# Nanobody substitutions against a DUF2778 protein

The target was a DUF2778 domain-containing protein from Cyanobacteriota.

Target sequence: MPLTASSDLIYGSLKLVYRDGQYIDYIATSGCQQWQQPGDEWARGKGPIPAGFDYRIPTTPYWLPTRGIEGFFFHITPDPVSSLGDTRSELGIHFDANAPGSAGCIVLKNFSGWQRFCDRMEAIAKSGIKSIPLSVNYH

Starting nanobody, numbered sequentially along the chain: EVQLVESGGGLVQAGGSLRLFCAASGFPVSGYATAWLRQAPGKRREWVALINWDGSIQYADSVKDRFTISRDNAKNTVSLQMNSLKPEDTAIYFCARFTWSNRFLWGQGTQVTVSS

Predicted structure:
Amino acid sequence: MPLTASSDLIYGSLKLVYRDGQYIDYIATSGCQQWQQPGDEWARGKGPIPAGFDYRIPTTPYWLPTRGIEGFFFHITPDPVSSLGDTRSELGIHFDANAPGSAGCIVLKNFSGWQRFCDRMEAIAKSGIKSIPLSVNYH
Amino acid sequence: EVQLVESGGGLVQAGGSLRLFCAASGFPVSGYATAWLRQAPGKRREWVALINWDGSIQYADSVKDRFTISRDNAKNTVSLQMNSLKPEDTAIYFCARFTWSNRFLWGQGTQVTVSS
Repeated sequence: MPLTASSDLIYGSLKLVYRDGQYIDYIATSGCQQWQQPGDEWARGKGPIPAGFDYRIPTTPYWLPTRGIEGFFFHITPDPVSSLGDTRSELGIHFDANAPGSAGCIVLKNFSGWQRFCDRMEAIAKSGIKSIPLSVNYH
Repeated sequence: EVQLVESGGGLVQAGGSLRLFCAASGFPVSGYATAWLRQAPGKRREWVALINWDGSIQYADSVKDRFTISRDNAKNTVSLQMNSLKPEDTAIYFCARFTWSNRFLWGQGTQVTVSS
């Protein structure tokens, strides 16, 4: 039942891992283009989601009505996160066809993959699970 | 067959109120997200309010504190109470069932006209 996700800048994946070790893999990225390397995660407004925190993904997203986006956003907790005086906030999972746009968020770039992710999260939510753990690893 | 039918639109003076209804058939409203959207002449269809299957609610900033979305699972309806109406609220109002993956089923719409 616990689900684990990871994101990597170049060959990034987001995995939903089931209790039996089976998983669903989604193509994902995090961070602005030139700030998508390990060690960039504390570049404010630019870097990928920081590793090393016990994140959770809510199974029920917010609708973002922003013109041109209009879609669901899974707001990752805790928010904000800090290390050694650096702070990152407003981290989440969403779809973005524009590359690379959403620093700090985990972004699914393939629309059909995004649809399957949302369908899966909706099923998880309807089973009564309110949030799942998220593990962020950079190999 | 699955359907959404809006009703309750009409002509109202500025400052007045209207209540819109969205009647669903062929599926339970309790199993889906339902949104109200609106389209004014010459404008893009815009989001107004949303109630998720778990009951969580979101509003567009332009209608916050004036509009209230609610769901009646027994009657299989979603409604939109619109108070303190303004001329800029004039539009065709649509209810839509959607999944989190942005798949929509639309109603036919109901006209709301707010005179100054």

None of these binders was made or assayed, and all structures and binding effects are predictions.

## 1. Gln58 to Asn and Thr99 to Val

The starting binder was the first reference, and it had no reliable pose from which to read contacts for Gln58 (CDR2) or Thr99 (CDR3). Our model estimated that substituting Asn and Val diminished binding. The mutant also lacked a dependable pose, leaving the decline unexplained.

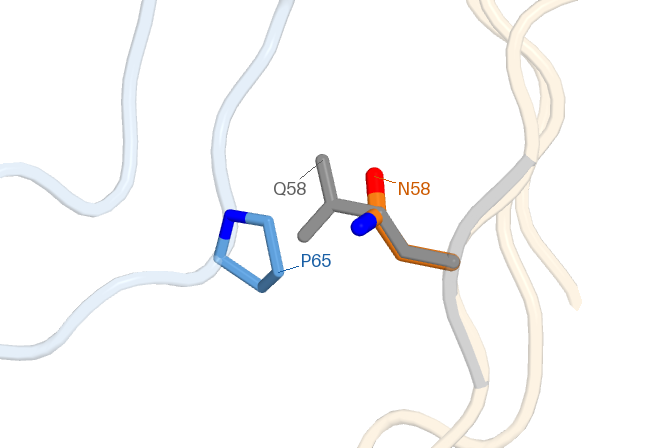
Gln58 to Asn near target Pro65, with the old binder laid onto the new pose; old side chains are gray, new ones orange and target residues blue. In every panel, a dashed line is a polar contact in that particular model; only those that persist from model to model count as bonds in the text.

## 2. Leu50 to Tyr and Asn52 to Pro

Neither of these binder CDR2 residues had assignable contacts yet. Predicted affinity decreased following the substitutions. Again the placement was too uncertain to suggest why, and the starting design remained the reference.

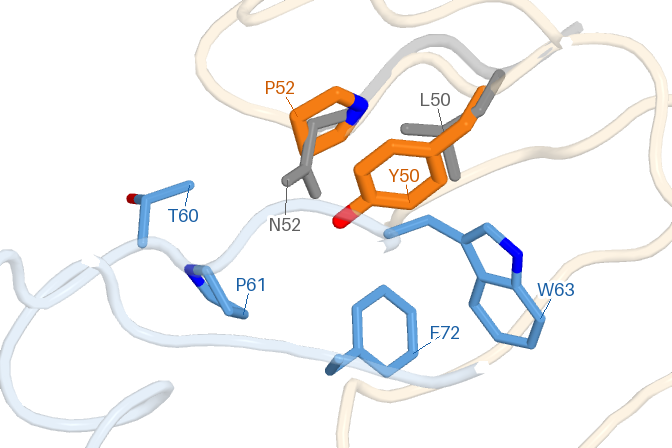
Leu50 to Tyr and Asn52 to Pro, with target Thr60, Pro61, Trp63 and Phe72.

## 3. Thr99 to Lys

Binder Thr99, short and uncharged, had no known partner. My read of the prediction was a probable gain in affinity, and this mutant became the reference. A credible pose emerged, with Lys99 forming salt bridges to Asp119 and Glu122 on a target helix. Acids three residues apart share a helical face, so one long, positive side chain could reach both and plausibly anchor CDR3.

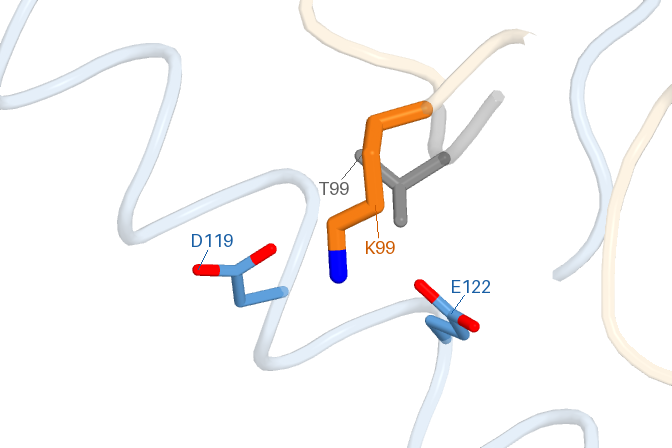
Thr99 to Lys, with target Asp119 and Glu122.

## 4. Lys99 to Ile and Arg103 to Lys

In the binder's CDR3, Lys99 bridged target Asp119 and Glu122, while Arg103 grazed target Phe111 and Gln115. Introduced into the reference, Ile and Lys produced a large predicted loss in binding. No reliable pose remained. Removing the charge at 99 seemed the likelier cause, although Lys103 was not tested alone.

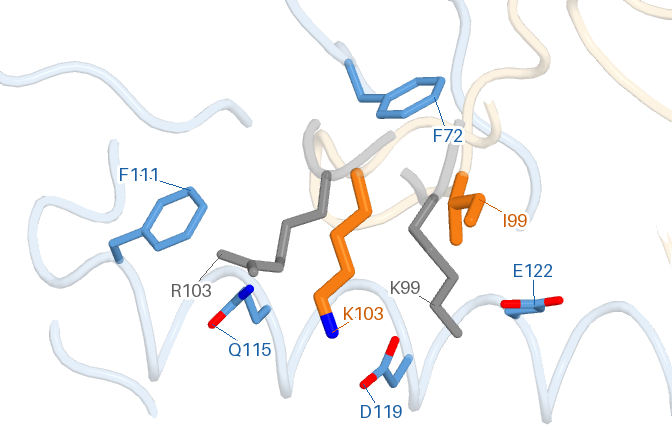
Lys99 to Ile and Arg103 to Lys, with target Phe72, Phe111, Gln115, Asp119 and Glu122.

## 5. Gly31 to Met and Ser56 to Ile

Binder Gly31 (CDR1) made a backbone hydrogen bond with target Lys126, and Ser56 (CDR2) had no lasting contact. The substitutions strengthened predicted binding, and both were carried forward. Met31 kept the hydrogen bond and added packing against Lys126, whose long hydrocarbon stem suits a flexible nonpolar neighbor. Ile56 gained no steady partner, so Met31 offered the more visible explanation, without being isolated.

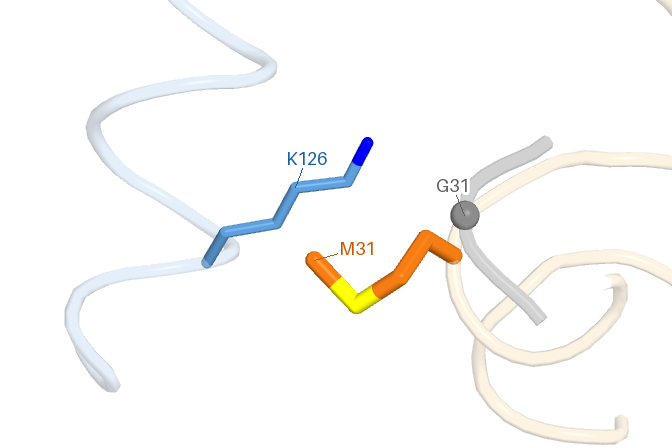
Gly31 to Met, with target Lys126.

## 6. Lys99 to Leu and Ser101 to Met

Binder Lys99 paired with target Asp119 and Glu122, and nearby Ser101 rested against Gln115 and Cys118 on the same helix. The computed effect of Leu and Met on binding was strongly detrimental. The pose became uncertain, as it had been with every uncharged residue at 99. This again pointed to the salt bridges, though the bulkier Met101 may have contributed.

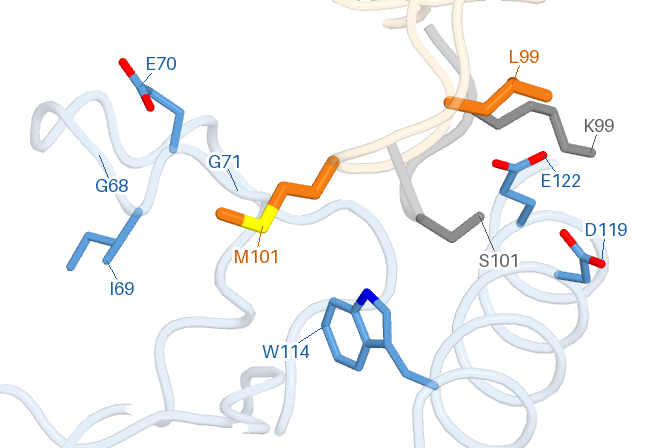
Ser101 to Met and Lys99 to Leu, laid onto the reference pose, with target residues including Trp114, Asp119 and Glu122.

## 7. Ala33 to Phe

Binder Ala33 (CDR1) only brushed target Phe72. Our model estimated that Phe diminished binding, so Ala stayed. The new ring lay against target Thr60, Pro61 and Phe72, but binder Lys99 lost both salt bridges and binder Asn52 lost its hydrogen bond to the target's Pro61 backbone. The added bulk apparently displaced interactions worth more than its own packing.

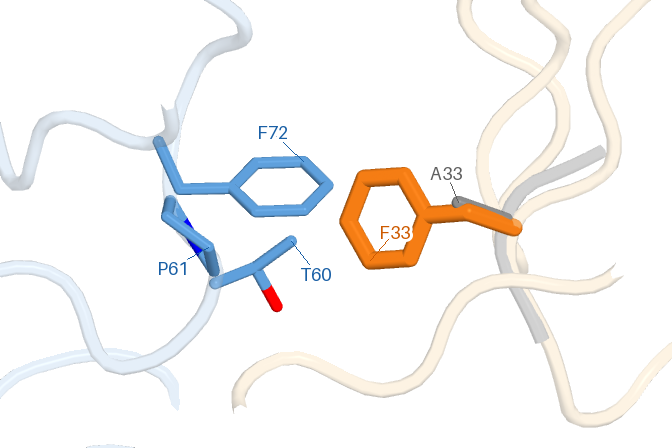
Ala33 to Phe, with target Thr60, Pro61 and Phe72.

## 8. Trp53 to Leu and Trp100 to Phe

Binder Trp53 (CDR2) hydrogen-bonded to target Thr60 and leaned on Ala125 and Lys126. Trp100 (CDR3) nestled among target Thr59, Thr60, Pro61, Phe72, Cys118, Met121 and Glu122, with a backbone hydrogen bond to Glu122. Predicted affinity increased following the substitutions, giving a new reference.

Leu53 retained only Ala125, while Phe100 kept all but Thr59 and Met121. Binder Asn52 and Asp54 now packed against target Thr60. Binder Ser101 gained a backbone hydrogen bond with target Gln115 but left Cys118, and Lys99 lost its bridge to Glu122. The smaller side chains may have let the loops seat better, but their contributions could not be separated.

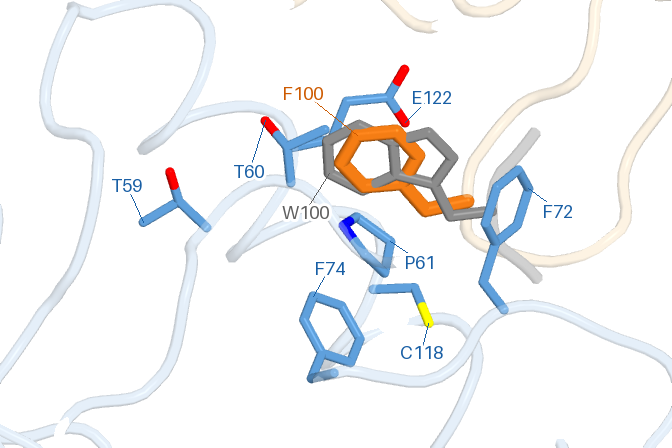
Trp100 to Phe, with target Thr59, Thr60, Pro61, Phe72, Phe74, Cys118 and Glu122.

## 9. Gln58 to Leu and Phe98 to Ile

Binder Gln58 lay against target Tyr62 and Trp63 and hydrogen-bonded to the Trp63 backbone, while Phe98 (CDR3) contacted target Trp63 and Phe72. I read the prediction for Leu and Ile as a probable steep loss in affinity. The binder had no trustworthy placement. Leu cannot make that side-chain hydrogen bond and Ile lacks a flat ring to lay against aromatics, so either could have been responsible.

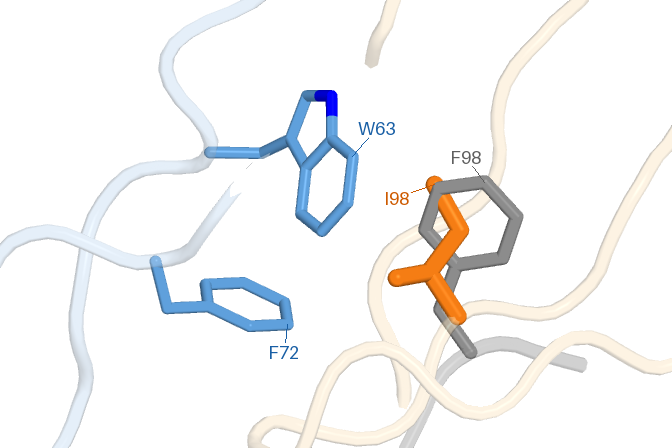
Phe98 to Ile, with target Trp63 and Phe72.

## 10. Asn52 to Ser and Phe100 to Tyr

Binder Asn52 touched target Thr60 and hydrogen-bonded to the Pro61 backbone. Phe100 sat among target Thr60, Pro61, Phe72, Cys118 and Glu122. In the reference, Ser and Tyr produced a large computed loss in binding.

Ser52 lost the hydrogen bond and scarcely reached Thr60. Tyr100 bonded to the target's Thr59 backbone and added Phe74 and Met121, but gave up Thr60 and the backbone bond with Glu122. Binder Asp54 gained a hydrogen bond to Thr60. The new contacts evidently did not compensate, perhaps because Ser was too short or the Tyr hydroxyl shifted the ring.

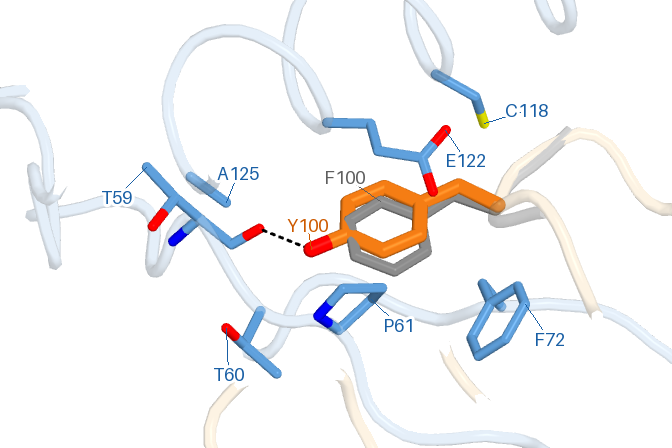
Phe100 to Tyr, with target Thr59, Thr60, Pro61, Phe72, Cys118, Glu122 and Ala125.

## 11. Leu50 to Val and Gln58 to Arg

Binder Leu50 contacted target Trp63 and Phe72, and Gln58 held target Tyr62 and Trp63. The substitutions greatly weakened predicted binding. With no reliable pose, I could only infer that Val fell short of the rings or that the longer, charged Arg disrupted the hydrogen bond to the Trp63 backbone.

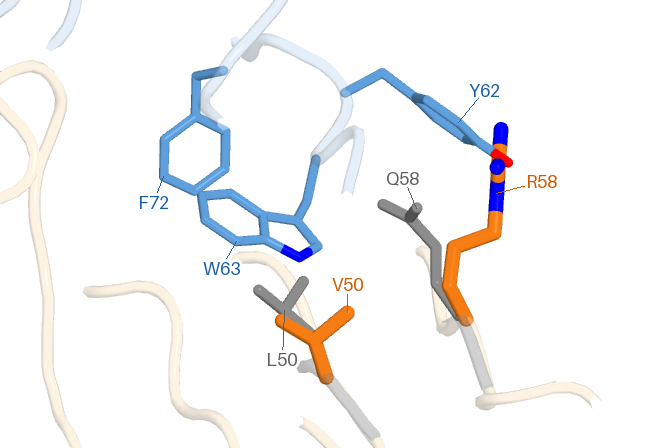
Gln58 to Arg and Leu50 to Val, laid onto the reference pose, with target Tyr62, Trp63 and Phe72.

## 12. Asn52 to Asp and Arg103 to Lys

Binder Asn52 bonded to the target's Pro61 backbone. Arg103 by now packed against and hydrogen-bonded to target Gln115, and formed a salt bridge with Asp119. The modelled effect of Asp and Lys on binding was strongly detrimental. Despite the conservative chemistry, the pose became unreliable. Asp cannot ordinarily donate a hydrogen bond to a backbone carbonyl, and Lys bonds in fewer directions than Arg; either might have mattered.

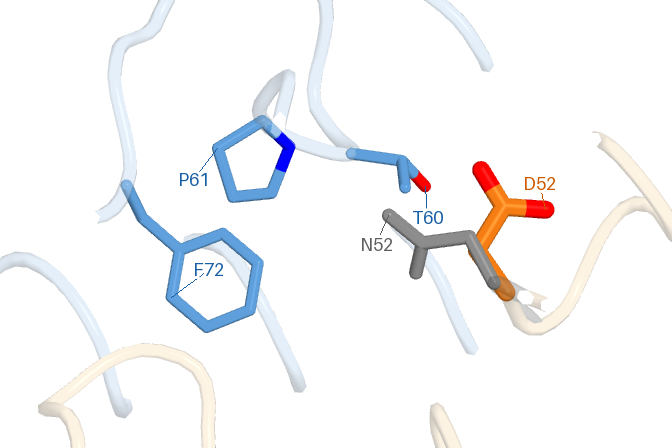
Asn52 to Asp, with target Thr60, Pro61 and Phe72.

## 13. Asn52 to Ser and Asp54 to Arg

Both binder residues rested on target Thr60, with Asn52 also bonding to Pro61. Our model estimated that Ser and Arg sharply diminished binding. No dependable pose was found. Ser52 had now appeared in two much poorer mutants, which suggested that the amide mattered, though Arg54 also added bulk and reversed a charge.

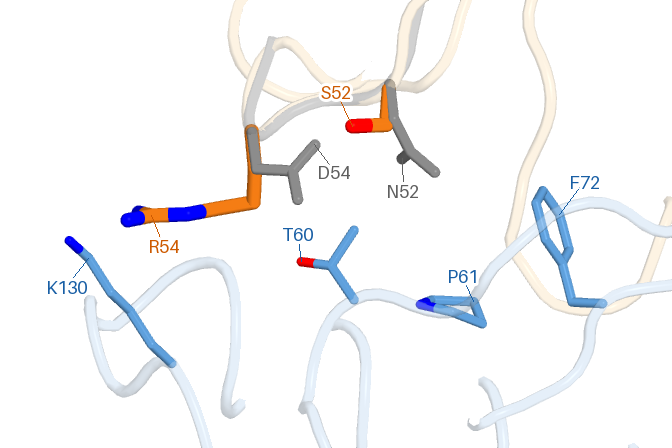
Asp54 to Arg and Asn52 to Ser, with target Thr60, Pro61, Phe72 and Lys130.

## 14. Leu50 to Phe and Arg103 to Gly

Binder Leu50 met target Trp63 and Phe72, while Arg103 engaged target Gln115 and Asp119. Predicted affinity decreased markedly following the substitutions. The placement was again uncertain. Gly removed a salt-bridging side chain, and Phe may have crowded the target's rings. Both smaller and larger residues at 50 had fared poorly, though always alongside another substitution.

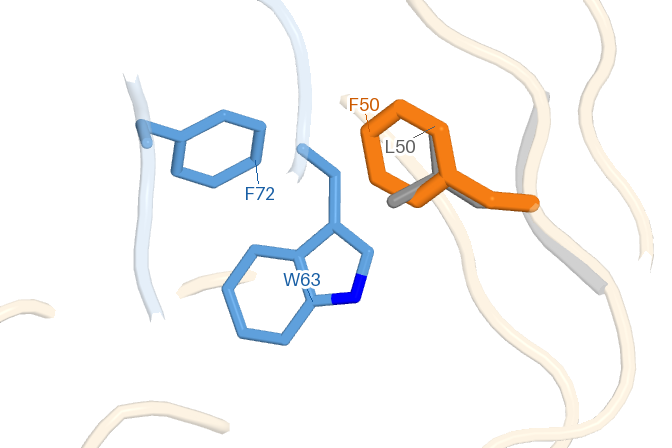
Leu50 to Phe, laid onto the reference pose, with target Trp63 and Phe72.

## 15. Lys99 to Arg and Asn102 to Met

Binder Lys99 bridged only target Asp119, and Asn102 (CDR3) skimmed target Trp63, Glu70, Gly71 and Phe72. My read of the prediction for Arg and Met was a probable gain in affinity, and both were kept.

Arg99 bridged both Asp119 and Glu122 and packed against Glu122, while Met102 settled onto Trp63, Gly71 and Phe72. The broader charged group and added nonpolar contact plausibly outweighed two costs: Arg99 lay near the target's positive Lys126, and binder Arg103 lost its hydrogen bond to Gln115. Neither substitution was tested alone.

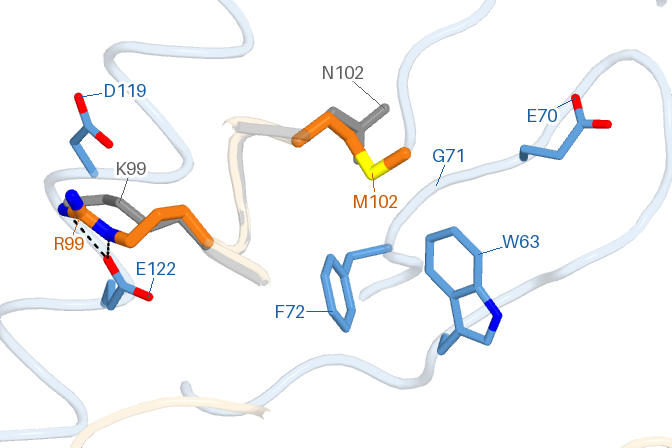
Asn102 to Met and Lys99 to Arg, with target Trp63, Glu70, Gly71, Phe72, Asp119 and Glu122.

## What the predictions favored

Mutant 15 was the best design, with a confidently modelled interface and far better predicted binding than the start. It carried Met31, Leu53, Ile56, Arg99, Phe100 and Met102.

Final sequence: EVQLVESGGGLVQAGGSLRLFCAASGFPVSMYATAWLRQAPGKRREWVALINLDGIIQYADSVKDRFTISRDNAKNTVSLQMNSLKPEDTAIYFCARFRFSMRFLWGQGTQVTVSS

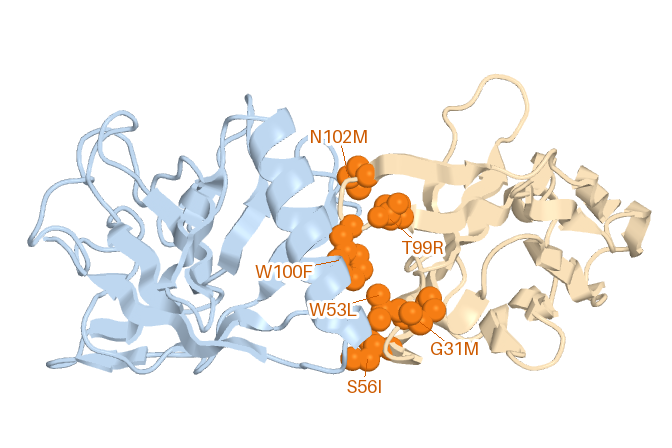
The final complex, with the target pale blue, the binder pale orange and side chains differing from the start as orange spheres.

Most clearly, the predictions favored a long, positive side chain at binder position 99, facing target Asp119 and Glu122. Binder Arg103 and Ser101 also engaged Asp119. Farther along that helix, binder Leu53 covered target Ala125, and Met31 and Tyr32 met Lys126.

The target's aromatic patch at Trp63 and Phe72 suited nonpolar partners: binder Leu50, Phe98 and Met102, with framework Trp47 also on Trp63. Binder Phe100 fitted between the target's Thr60–Pro61 loop and the helix. Neutral amides at binder 52 and 58 supplied hydrogen bonds to the target backbone at Pro61 and Trp63.

The predictions disfavored uncharged residues at binder 99 and a bulky ring at 33. Replacing Leu50, Asn52, Gln58, Phe98 or Arg103 also looked risky, although that evidence came entirely from paired substitutions. Extra contacts were no advantage in the mutants that gave up established salt bridges or backbone hydrogen bonds to Pro61.